Predicted effects of residue replacements in an antibody Fv against a Turicibacter cupin

The starting design was an antibody Fv modelled against a cupin from Turicibacter, sitting mainly on a loop and strand near the target's N terminus. All structures and binding outcomes described here were computed, and none came from an assay.

Target sequence: MQNQTQVVNLNFLNDRKEIVTSNEKYKCVYFNFEVGDGLAKHRHEGYATVLVLKGAVKMTFETENLPLAPENIFELSENMMLSFDARVVHDLVAQAPSQVLVTISERLS

Starting design: VH: QVQLVQSGAEVKKPGASVKVSCKASGYNFSGPSAHWVRQAPGQGLEWMGRIHSYYNLIKYAPRLQDRVTMTRDTSTSTVYMELSSLRSEDTAVYYCARNAPPQAMAYWGQGTTVTVSS VL: DVVMTQSPLSLPVTLGQPASISCKSSQSLLDPPLAGDLHWFQQRPGQSPRRLIYKASKRSSGVPDRFSGSGSGTDFTLKISRVEAEDVGVYYCMQDGFETSTFGQGTRLEIK

The two are predicted to dock like this:
């Protein structure tokens, strides 16, 4: 079991993905994406944020009625963050080499 | 040129511990993770765990987590795997492998034979 | 735990003929807990493993183009378009997930 009290400089995390912290309440994952890389279409329980530290990503959310409607497409560049309900099917595609921090939390009561 | 050099072969008795080292040279090892993988005679590969070369970010295979400890020494670019309470079933070749981001497990050591016998 | 199942486990092939190895995961690698990549490794007799394919379809540097990988989700395939004598060895798939990684059982390729 990892002790979660530690300072991590994200610039030293060079793998495509690294779980920076994970506990019973939330998980924080750091990604290094090449252009066109990303997170395939999926859904999961809980709520999430996506923070772009460098680069640019495009996130697409699908509802049963309007999967490609413009209101379901979000473009994020450096220092932008999107908060969302992860139970809605979503994907993420890097438009440039990107460094992205994803936080996933289960539902707080 | 990246090279991973592992410590030499070991013979141990049941109940003992073994610590295998893997020293890397040829590039900056501050970021990429290292993996340990073992292979019993005539058997396939078994992933044992992963350790970040600099931070205490470690994951162990659930089957081994109560007997394996992985550590690192950043000043010598060396990672270590220690397996305790050895059994004859732990007889294997132990490999280290390191990522070359974005590429997982791009570099492999030569292997370290650990023999556990009474 | 994610189980990776390879087939066949033994693959005798005539020189110059194609070979195909299947790898199936017990859970989709697209699902969030795994959100993982599929890699292929080759182990020649008496040698350490080497990576052939990463992220299902990308060849490692120095790997001949007769090797190709494909697949997504639960079903993955490694193909060798024309088997050469140097291809003898054991081939492993591996899932590289968020938490842990697991190898398939291996496929022994031999020239008949």
């Amino acid at each position: 079991m990892q002790n979660q009290t530690q300072v991590v400089n994200l610039n030293f995390l060079n793998d495509r993905k690294e779980i920076v912290t994970s506990n019973e309440k939330y998980k924080c994952v750091y990604f290094n994406f090449e252009v066109g890389d990303g997170l395939a279409k999926h859904r999961h329980e809980g709520y999430a944020t996506v923070l772009v530290l460098k680069g640019a990503v495009k996130m697409t959310f699908e509802t049963e009625n309007l999967p490609l409607a413009p209101e379901n497409i979000f473009e994020l560049s450096e220092n932008m963050m999107l908060s969302f309900d992860a139970r809605v099917v979503h994907d993420l595609v890097a438009q440039a080499p990107s460094q992205v921090l994803v936080t996933i939390s289960e539902r707080l009561s | 040129q990246v090279q991973l050099v592992q410590s030499g072969a070991e013979v141990k008795k049941p109940g003992a511990s073994v610590k295998v080292s893997c020293k890397a040279s040829g590039y900056n090892f501050s970021g990429p993770s290292a993996h340990w993988v073992r292979q019993a005679p005539g058997q396939g590969l078994e992933w044992m765990g992963r350790i970040h070369s600099y931070y205490n970010l470690i994951k162990y295979a659930p089957r081994l987590q109560d007997r394996v400890t992985m550590t690192r020494d950043t000043s010598t670019s060396t990672v270590y795997m220690e397996l305790s309470s050895l059994r004859s079933e732990d007889t294997a070749v132990y490999y280290c492998a390191r990522n070359a981001p974005p590429q997982a497990m791009a570099y492999w050591g030569q292997g370290t034979t650990v023999t556990v016998s009474s | 735990d994610v189980v990776m199942t390879q087939s066949p486990l033994s693959l005798p092939v005539t020189l110059g003929q194609p070979a195909s190895i299947s790898c199936k995961s017990s859970q989709s690698l697209l699902d969030p807990p795994l959100a993982g990549d599929l890699h292929w490794f080759q182990q020649r007799p008496g040698q350490s493993p080497r990576r052939l394919i990463y992220k299902a379809s990308k060849r490692s540097s120095g790997v001949p183009d007769r090797f190709s990988g494909s697949g997504s989700g639960t079903d993955f395939t490694l193909k060798i378009s024309r088997v050469e004598a140097e291809d003898v060895g054991v081939y492993y798939c591996m899932q590289d997930g968020f938490e842990t990684s697991t190898f398939g059982q291996g496929t022994r390729l031999e020239i008949k």

Residues are numbered sequentially along each chain. Binder residues carry the prefix VH or VL, and all others belong to the target.

In the starting model, VH H52, VH Y54 and VH Y55 of CDR-H2 covered a loop patch formed by V8, N9, F12 and L13. VH S33 and VH N99 hydrogen-bonded to D15, while VH P101 and VH P102 lay against N14, D15 and E34. VL D37 formed salt bridges with R16 and K17, and CDR-L3 rested on the strands around K17 and I19. Each variant was made from, and compared with, the running best, which at first was this design.

1. VH I58Y in CDR-H2 was combined with VL F98Y in CDR-L3. The isoleucine had no consistent target contact, whereas the phenylalanine lay against K17, I19, V29 and F31. The pair was predicted to be harmless but brought no gain, and was not kept. VH Y58 only grazed M1, VL Y98 rested on K27 and V29, and VH S33 gained a hydrogen bond to E18. Gains and losses may have cancelled, although neither replacement was tested alone.

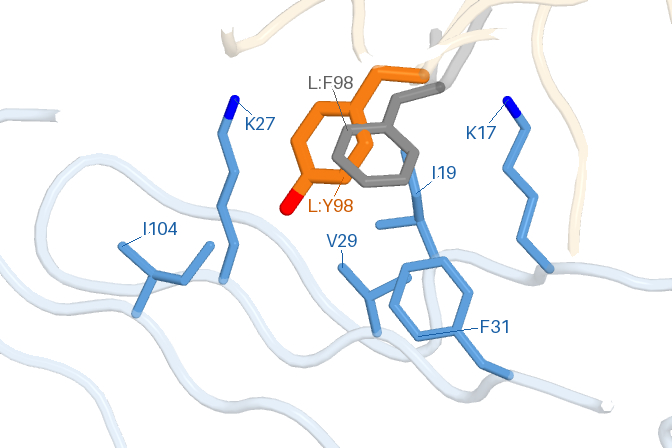
VL F98Y beside K17, I19, K27, V29, F31 and I104, with the old side chain gray, the new one orange and target residues blue. Only one of the repeated predictions is pictured each time, with dashes for its possible hydrogen bonds; the text follows the consensus of the predictions, so the two can differ.

2. VH N99R put an arginine in place of the CDR-H3 asparagine that touched and hydrogen-bonded to D15. It was predicted to be harmful and was dropped. The variant could not be placed on the target with confidence, so its contacts were unknown. Despite its complementary charge, arginine may have been too long for the space beside D15.

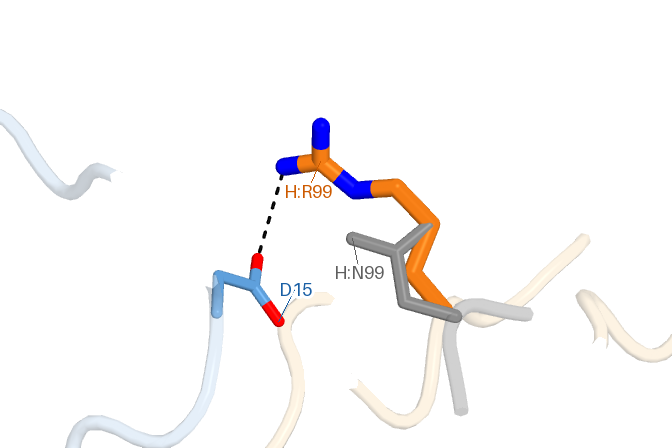
VH N99R with target D15.

3. VH Y55F removed the hydroxyl from a tyrosine that lay on V8, N9, F12 and L13 and hydrogen-bonded to the N9 backbone. Predicted binding was essentially unchanged, and the running best stood. The ring kept the same neighbours without the hydrogen bond. Elsewhere, VH L57 reached V8, while VL D37 lost its salt bridge to K17 and VL K55 its packing against R16. The hydroxyl appeared dispensable.

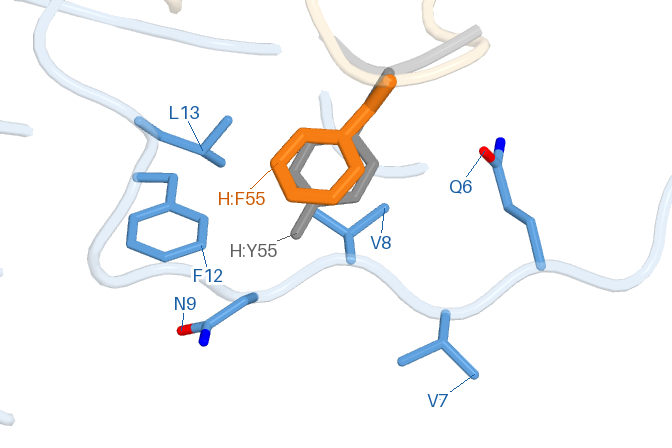
VH Y55F with target Q6, V7, V8, N9, F12 and L13.

4. VH S33K in CDR-H1 was paired with VH N56L in CDR-H2. The serine had hydrogen-bonded to D15 through both backbone and side chain, and the asparagine had only brushed Q2 and Q6. This variant was predicted to be harmless and was not carried forward. VH K33 lay against D15 and E18, bonded to the K17 backbone and formed a salt bridge with E18. The VH L56 backbone bonded to Q6, and VH P102 left E34. The new polar contacts may have offset the lost bonds to D15.

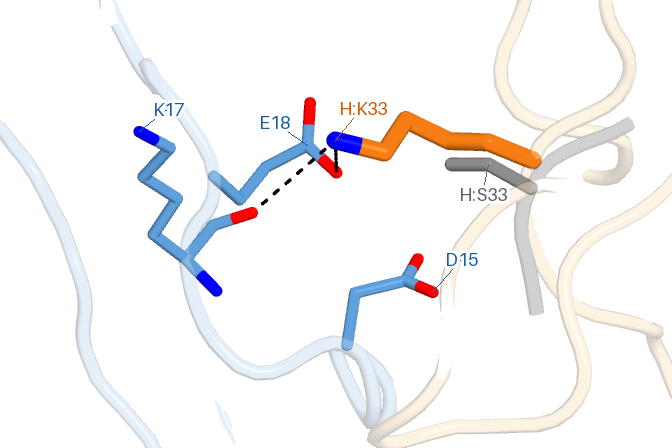
VH S33K with target D15, K17 and E18.

5. VH N56Y introduced an aromatic ring where the asparagine had made glancing contact with Q2 and Q6. The prediction was neutral, so the asparagine stayed. VH Y56 hydrogen-bonded to Q6 through its backbone, an interaction that probably needed no particular side chain.

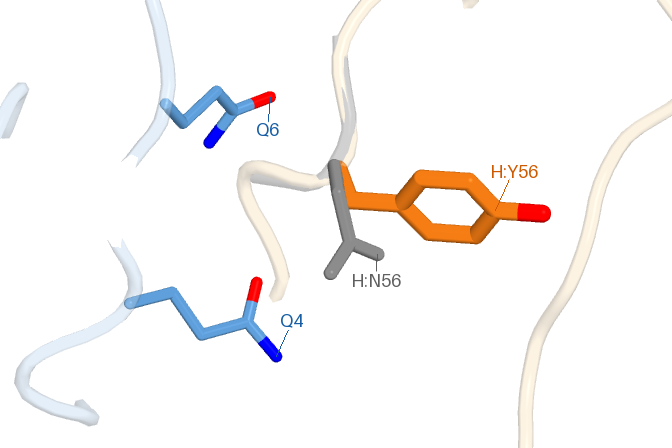
VH N56Y with target Q4 and Q6.

6. VH S33H exchanged the serine bonded to D15 for histidine. The replacement was predicted to be harmful and was discarded. No reliable model of the complex emerged. Because the longer lysine had been tolerated in variant 4, the difficulty was more plausibly the rigid ring than size alone.

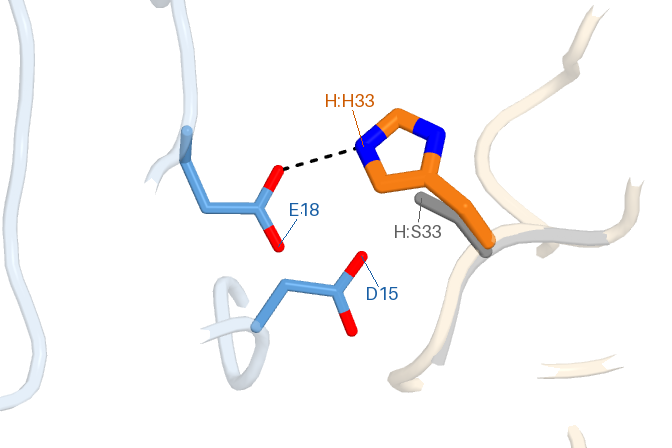
VH S33H with target D15 and E18.

7. VH S30F enlarged a CDR-H1 serine that just reached F12. It was predicted to be harmless, leaving the running best as it was. The phenylalanine packed against F12, but extra hydrophobic contact at this edge of the interface apparently added little.

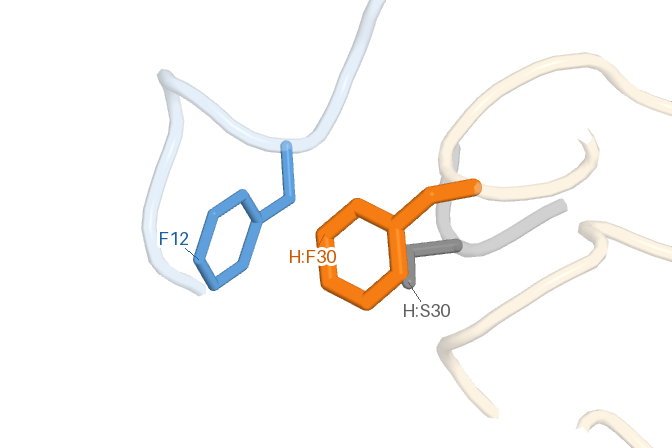
VH S30F with target F12.

8. VH P102R replaced the CDR-H3 proline that rested on E34. This change was predicted to be helpful, and the variant became the running best. The arginine lay along R16, N32, F33 and E34 of the target, formed a salt bridge with E34 and made a backbone-to-backbone hydrogen bond with N14. VH P101 lost its contacts with N14 and D15. The gain probably reflected a long, positive side chain meeting an acidic partner, perhaps aided by the backbone NH that proline lacks.

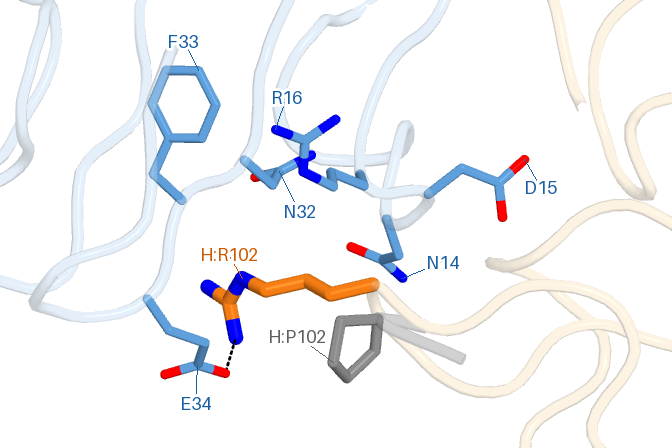
VH P102R with target N14, D15, R16, N32, F33 and E34.

9. VH P32N replaced a CDR-H1 proline that lay against N14. Predicted to be helpful, it was carried forward alongside VH P102R. The asparagine hydrogen-bonded to D15, and the neighbouring VH G31 bonded to N14 backbone to backbone. VL E99 gained contact with I19 and a salt bridge with K27, while VL F98 lost F31. An amide suited the D15 carboxylate, and removing the proline may also have let the loop settle closer.

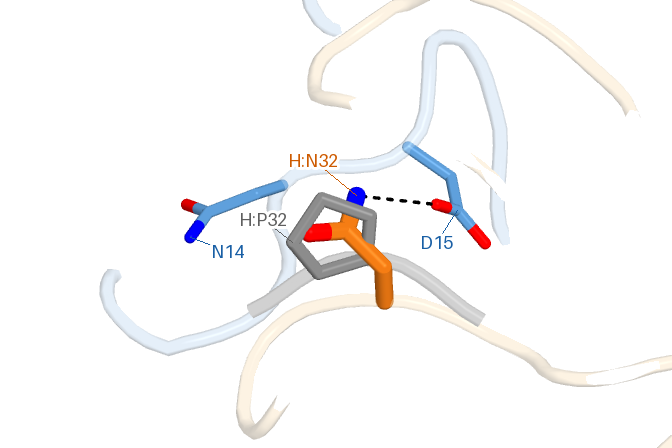
VH P32N with target N14 and D15.

10. VL D31S removed a negative charge from CDR-L1, where the aspartate had only skimmed R43. It made no appreciable difference to predicted binding and was not retained. The serine had no lasting contact with the target, which suggested that the aspartate's proximity to R43 had contributed little.

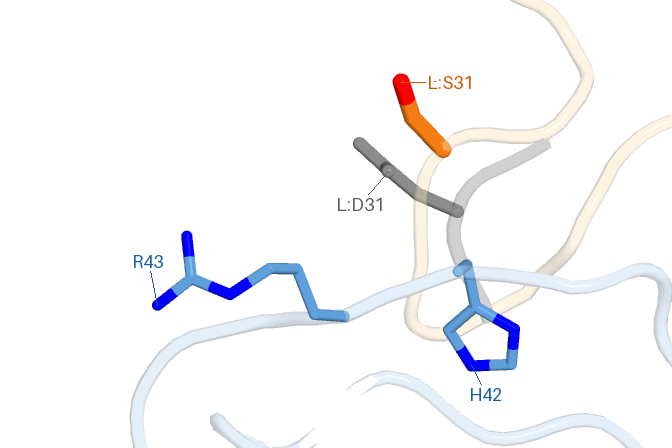
VL D31S with target H42 and R43.

11. VL P32R substituted arginine for the CDR-L1 proline, which now rested on H42 and H44. The replacement was predicted to be harmless, and the proline was kept. The arginine found no stable partner and the Fv shifted. VH L57 reached V8 and V20, and VL K55 traded its packing on R16 for a salt bridge with E34. These contacts may have compensated for those lost at the histidines.

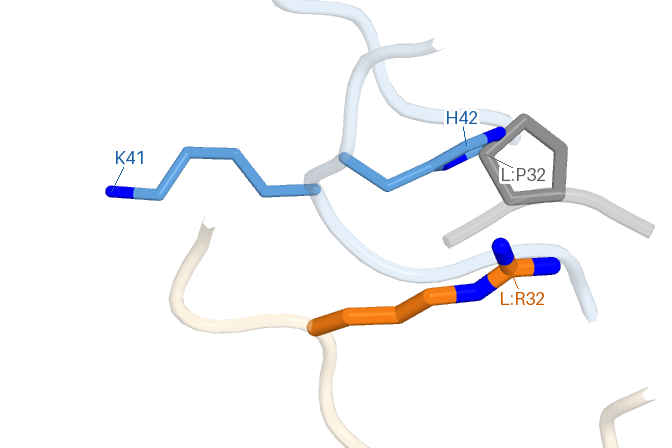
VL P32R with target K41 and H42, the old binder superposed on the new pose.

12. VH N99F placed a hydrophobic ring where the asparagine touched and hydrogen-bonded to D15. The variant was set aside, as the change was predicted to be harmful. The phenylalanine made only marginal contact with D15 and had no side-chain donor for its carboxylate. Together with variant 2, this suggested that the position needed a compact polar residue.

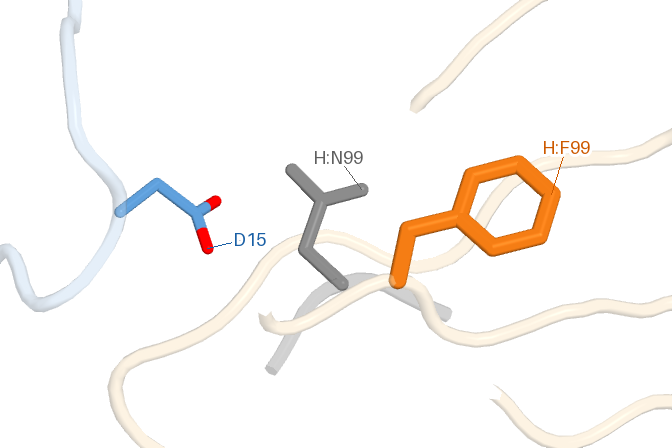
VH N99F with target D15.

13. VL L30D in CDR-L1 and VL F98I in CDR-L3 were made together. The leucine had lightly touched A40, K41 and H42, and in the running best the phenylalanine no longer held a consistent contact. The pair was predicted to be helpful, and both replacements entered the running best. VL D30 lay against A40, VL I98 sat on K17 and V29, and VL D37 gained packing against R16. The smaller, branched isoleucine may have fitted the strands better, and aspartate may have suited the polar loop around K41, but their contributions could not be separated.

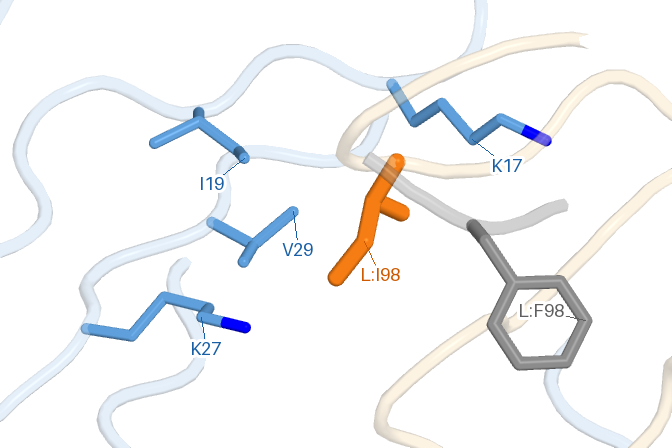
VL F98I with target K17, I19, K27 and V29, the old binder superposed on the new pose.

14. VH N32R exchanged the asparagine from variant 9, which hydrogen-bonded to D15, for arginine. It was predicted to be harmful, so the asparagine remained. The arginine scarcely reached N14 and D15, and the VL A35 backbone lost a hydrogen bond to K17. As at VH position 99, a positive charge seemed a poor substitute for a short, well-placed amide.

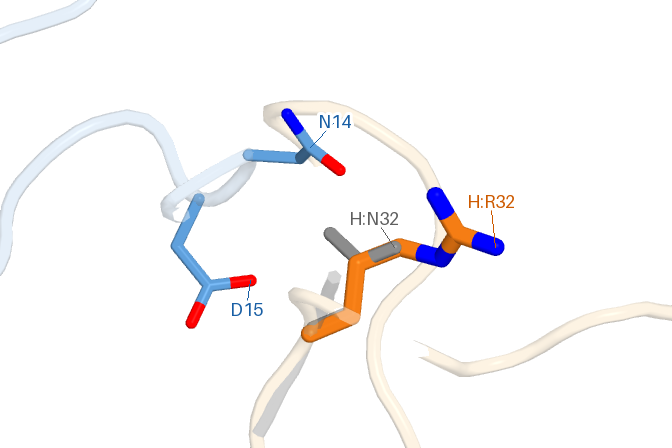
VH N32R with target N14 and D15.

15. VH N56L was now made alone, in a design where the asparagine hydrogen-bonded to Q4 through its side chain and to Q6 through its backbone. The change was predicted to be harmless and was not adopted. Leucine kept only the bond to Q6, implying that the bond to Q4 mattered little.

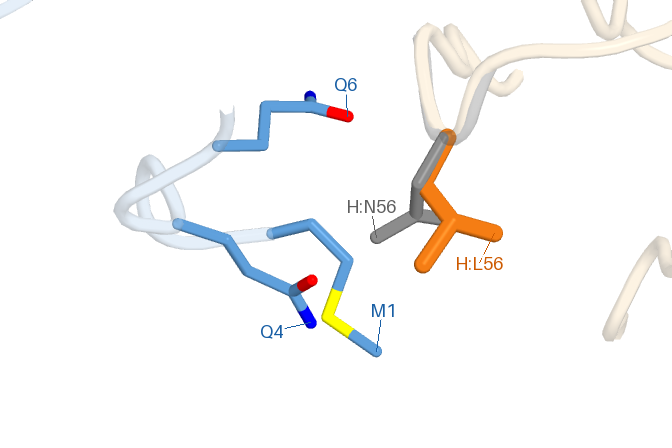
VH N56L with target M1, Q4 and Q6.

16. VH S33N put an amide in place of the serine whose backbone and hydroxyl bonded to D15. Predicted binding stayed level with the running best, which was retained. The asparagine preserved both kinds of bond to D15 and also bonded to E18. It seemed an adequate stand-in for serine, with no evident benefit from the added contact.

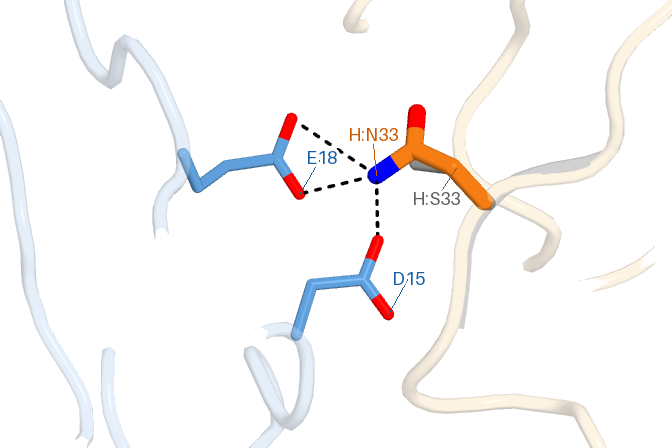
VH S33N with target D15 and E18.

17. VH Y55N removed the aromatic side chain that covered V8, N9, F12 and L13 and bonded to the N9 backbone. This was predicted to be harmless, and the tyrosine stayed. The asparagine still touched V8 and bonded to the N9 backbone, while VH H52 gained contact with F12 and VH L57 with V8. These neighbours may have made up for the missing ring.

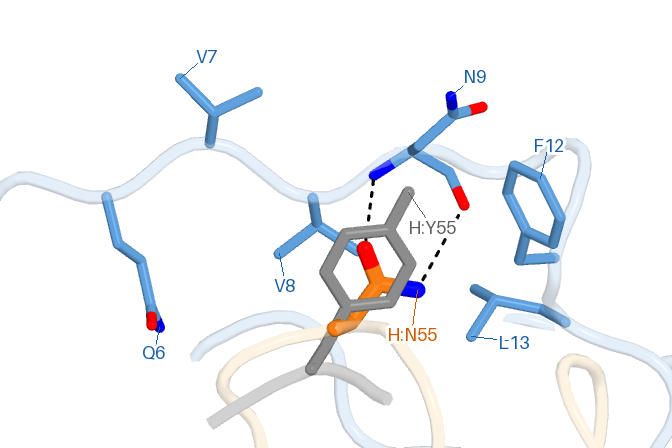
VH Y55N with target Q6, V7, V8, N9, F12 and L13.

The best design overall was variant 13, which carried VH P32N, VH P102R, VL L30D and VL F98I. It was predicted to bind far better than the starting design, and its interface was modelled with moderate confidence.

Final design: VH: QVQLVQSGAEVKKPGASVKVSCKASGYNFSGNSAHWVRQAPGQGLEWMGRIHSYYNLIKYAPRLQDRVTMTRDTSTSTVYMELSSLRSEDTAVYYCARNAPRQAMAYWGQGTTVTVSS VL: DVVMTQSPLSLPVTLGQPASISCKSSQSLDDPPLAGDLHWFQQRPGQSPRRLIYKASKRSSGVPDRFSGSGSGTDFTLKISRVEAEDVGVYYCMQDGIETSTFGQGTRLEIK

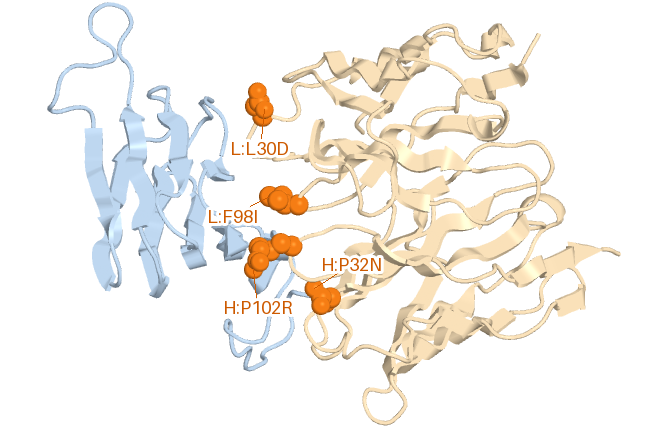
The whole final complex, with the target pale blue, the binder pale orange and the side chains that differ from the start as orange spheres.

The predictions favored a binder that surrounded D15 with compact hydrogen-bonding side chains: asparagine at VH 32 and VH 99, and serine or asparagine at VH 33. They also favored arginine at VH 102, paired with E34, and backbone bonds from CDR-H1 and CDR-H3 to N14. In the light chain, aspartate at VL 30 and isoleucine at VL 98 were favored as a pair. The salt bridges from VL D37 to R16 and K17, VL K55 to target D37 and VL E99 to K27 belonged to the final interface, but those positions were never varied.

CDR-H2 covered the patch from V8 to L13 and was more permissive, accepting aromatic or amide side chains at VH 55 and varied ones at VH 56 without predicted gain. The replacements to avoid lay around D15: arginine at VH 32 or VH 99, phenylalanine at VH 99 and histidine at VH 33. Near that aspartate, the predictions appeared to favor fit and hydrogen-bond geometry over opposite charge alone.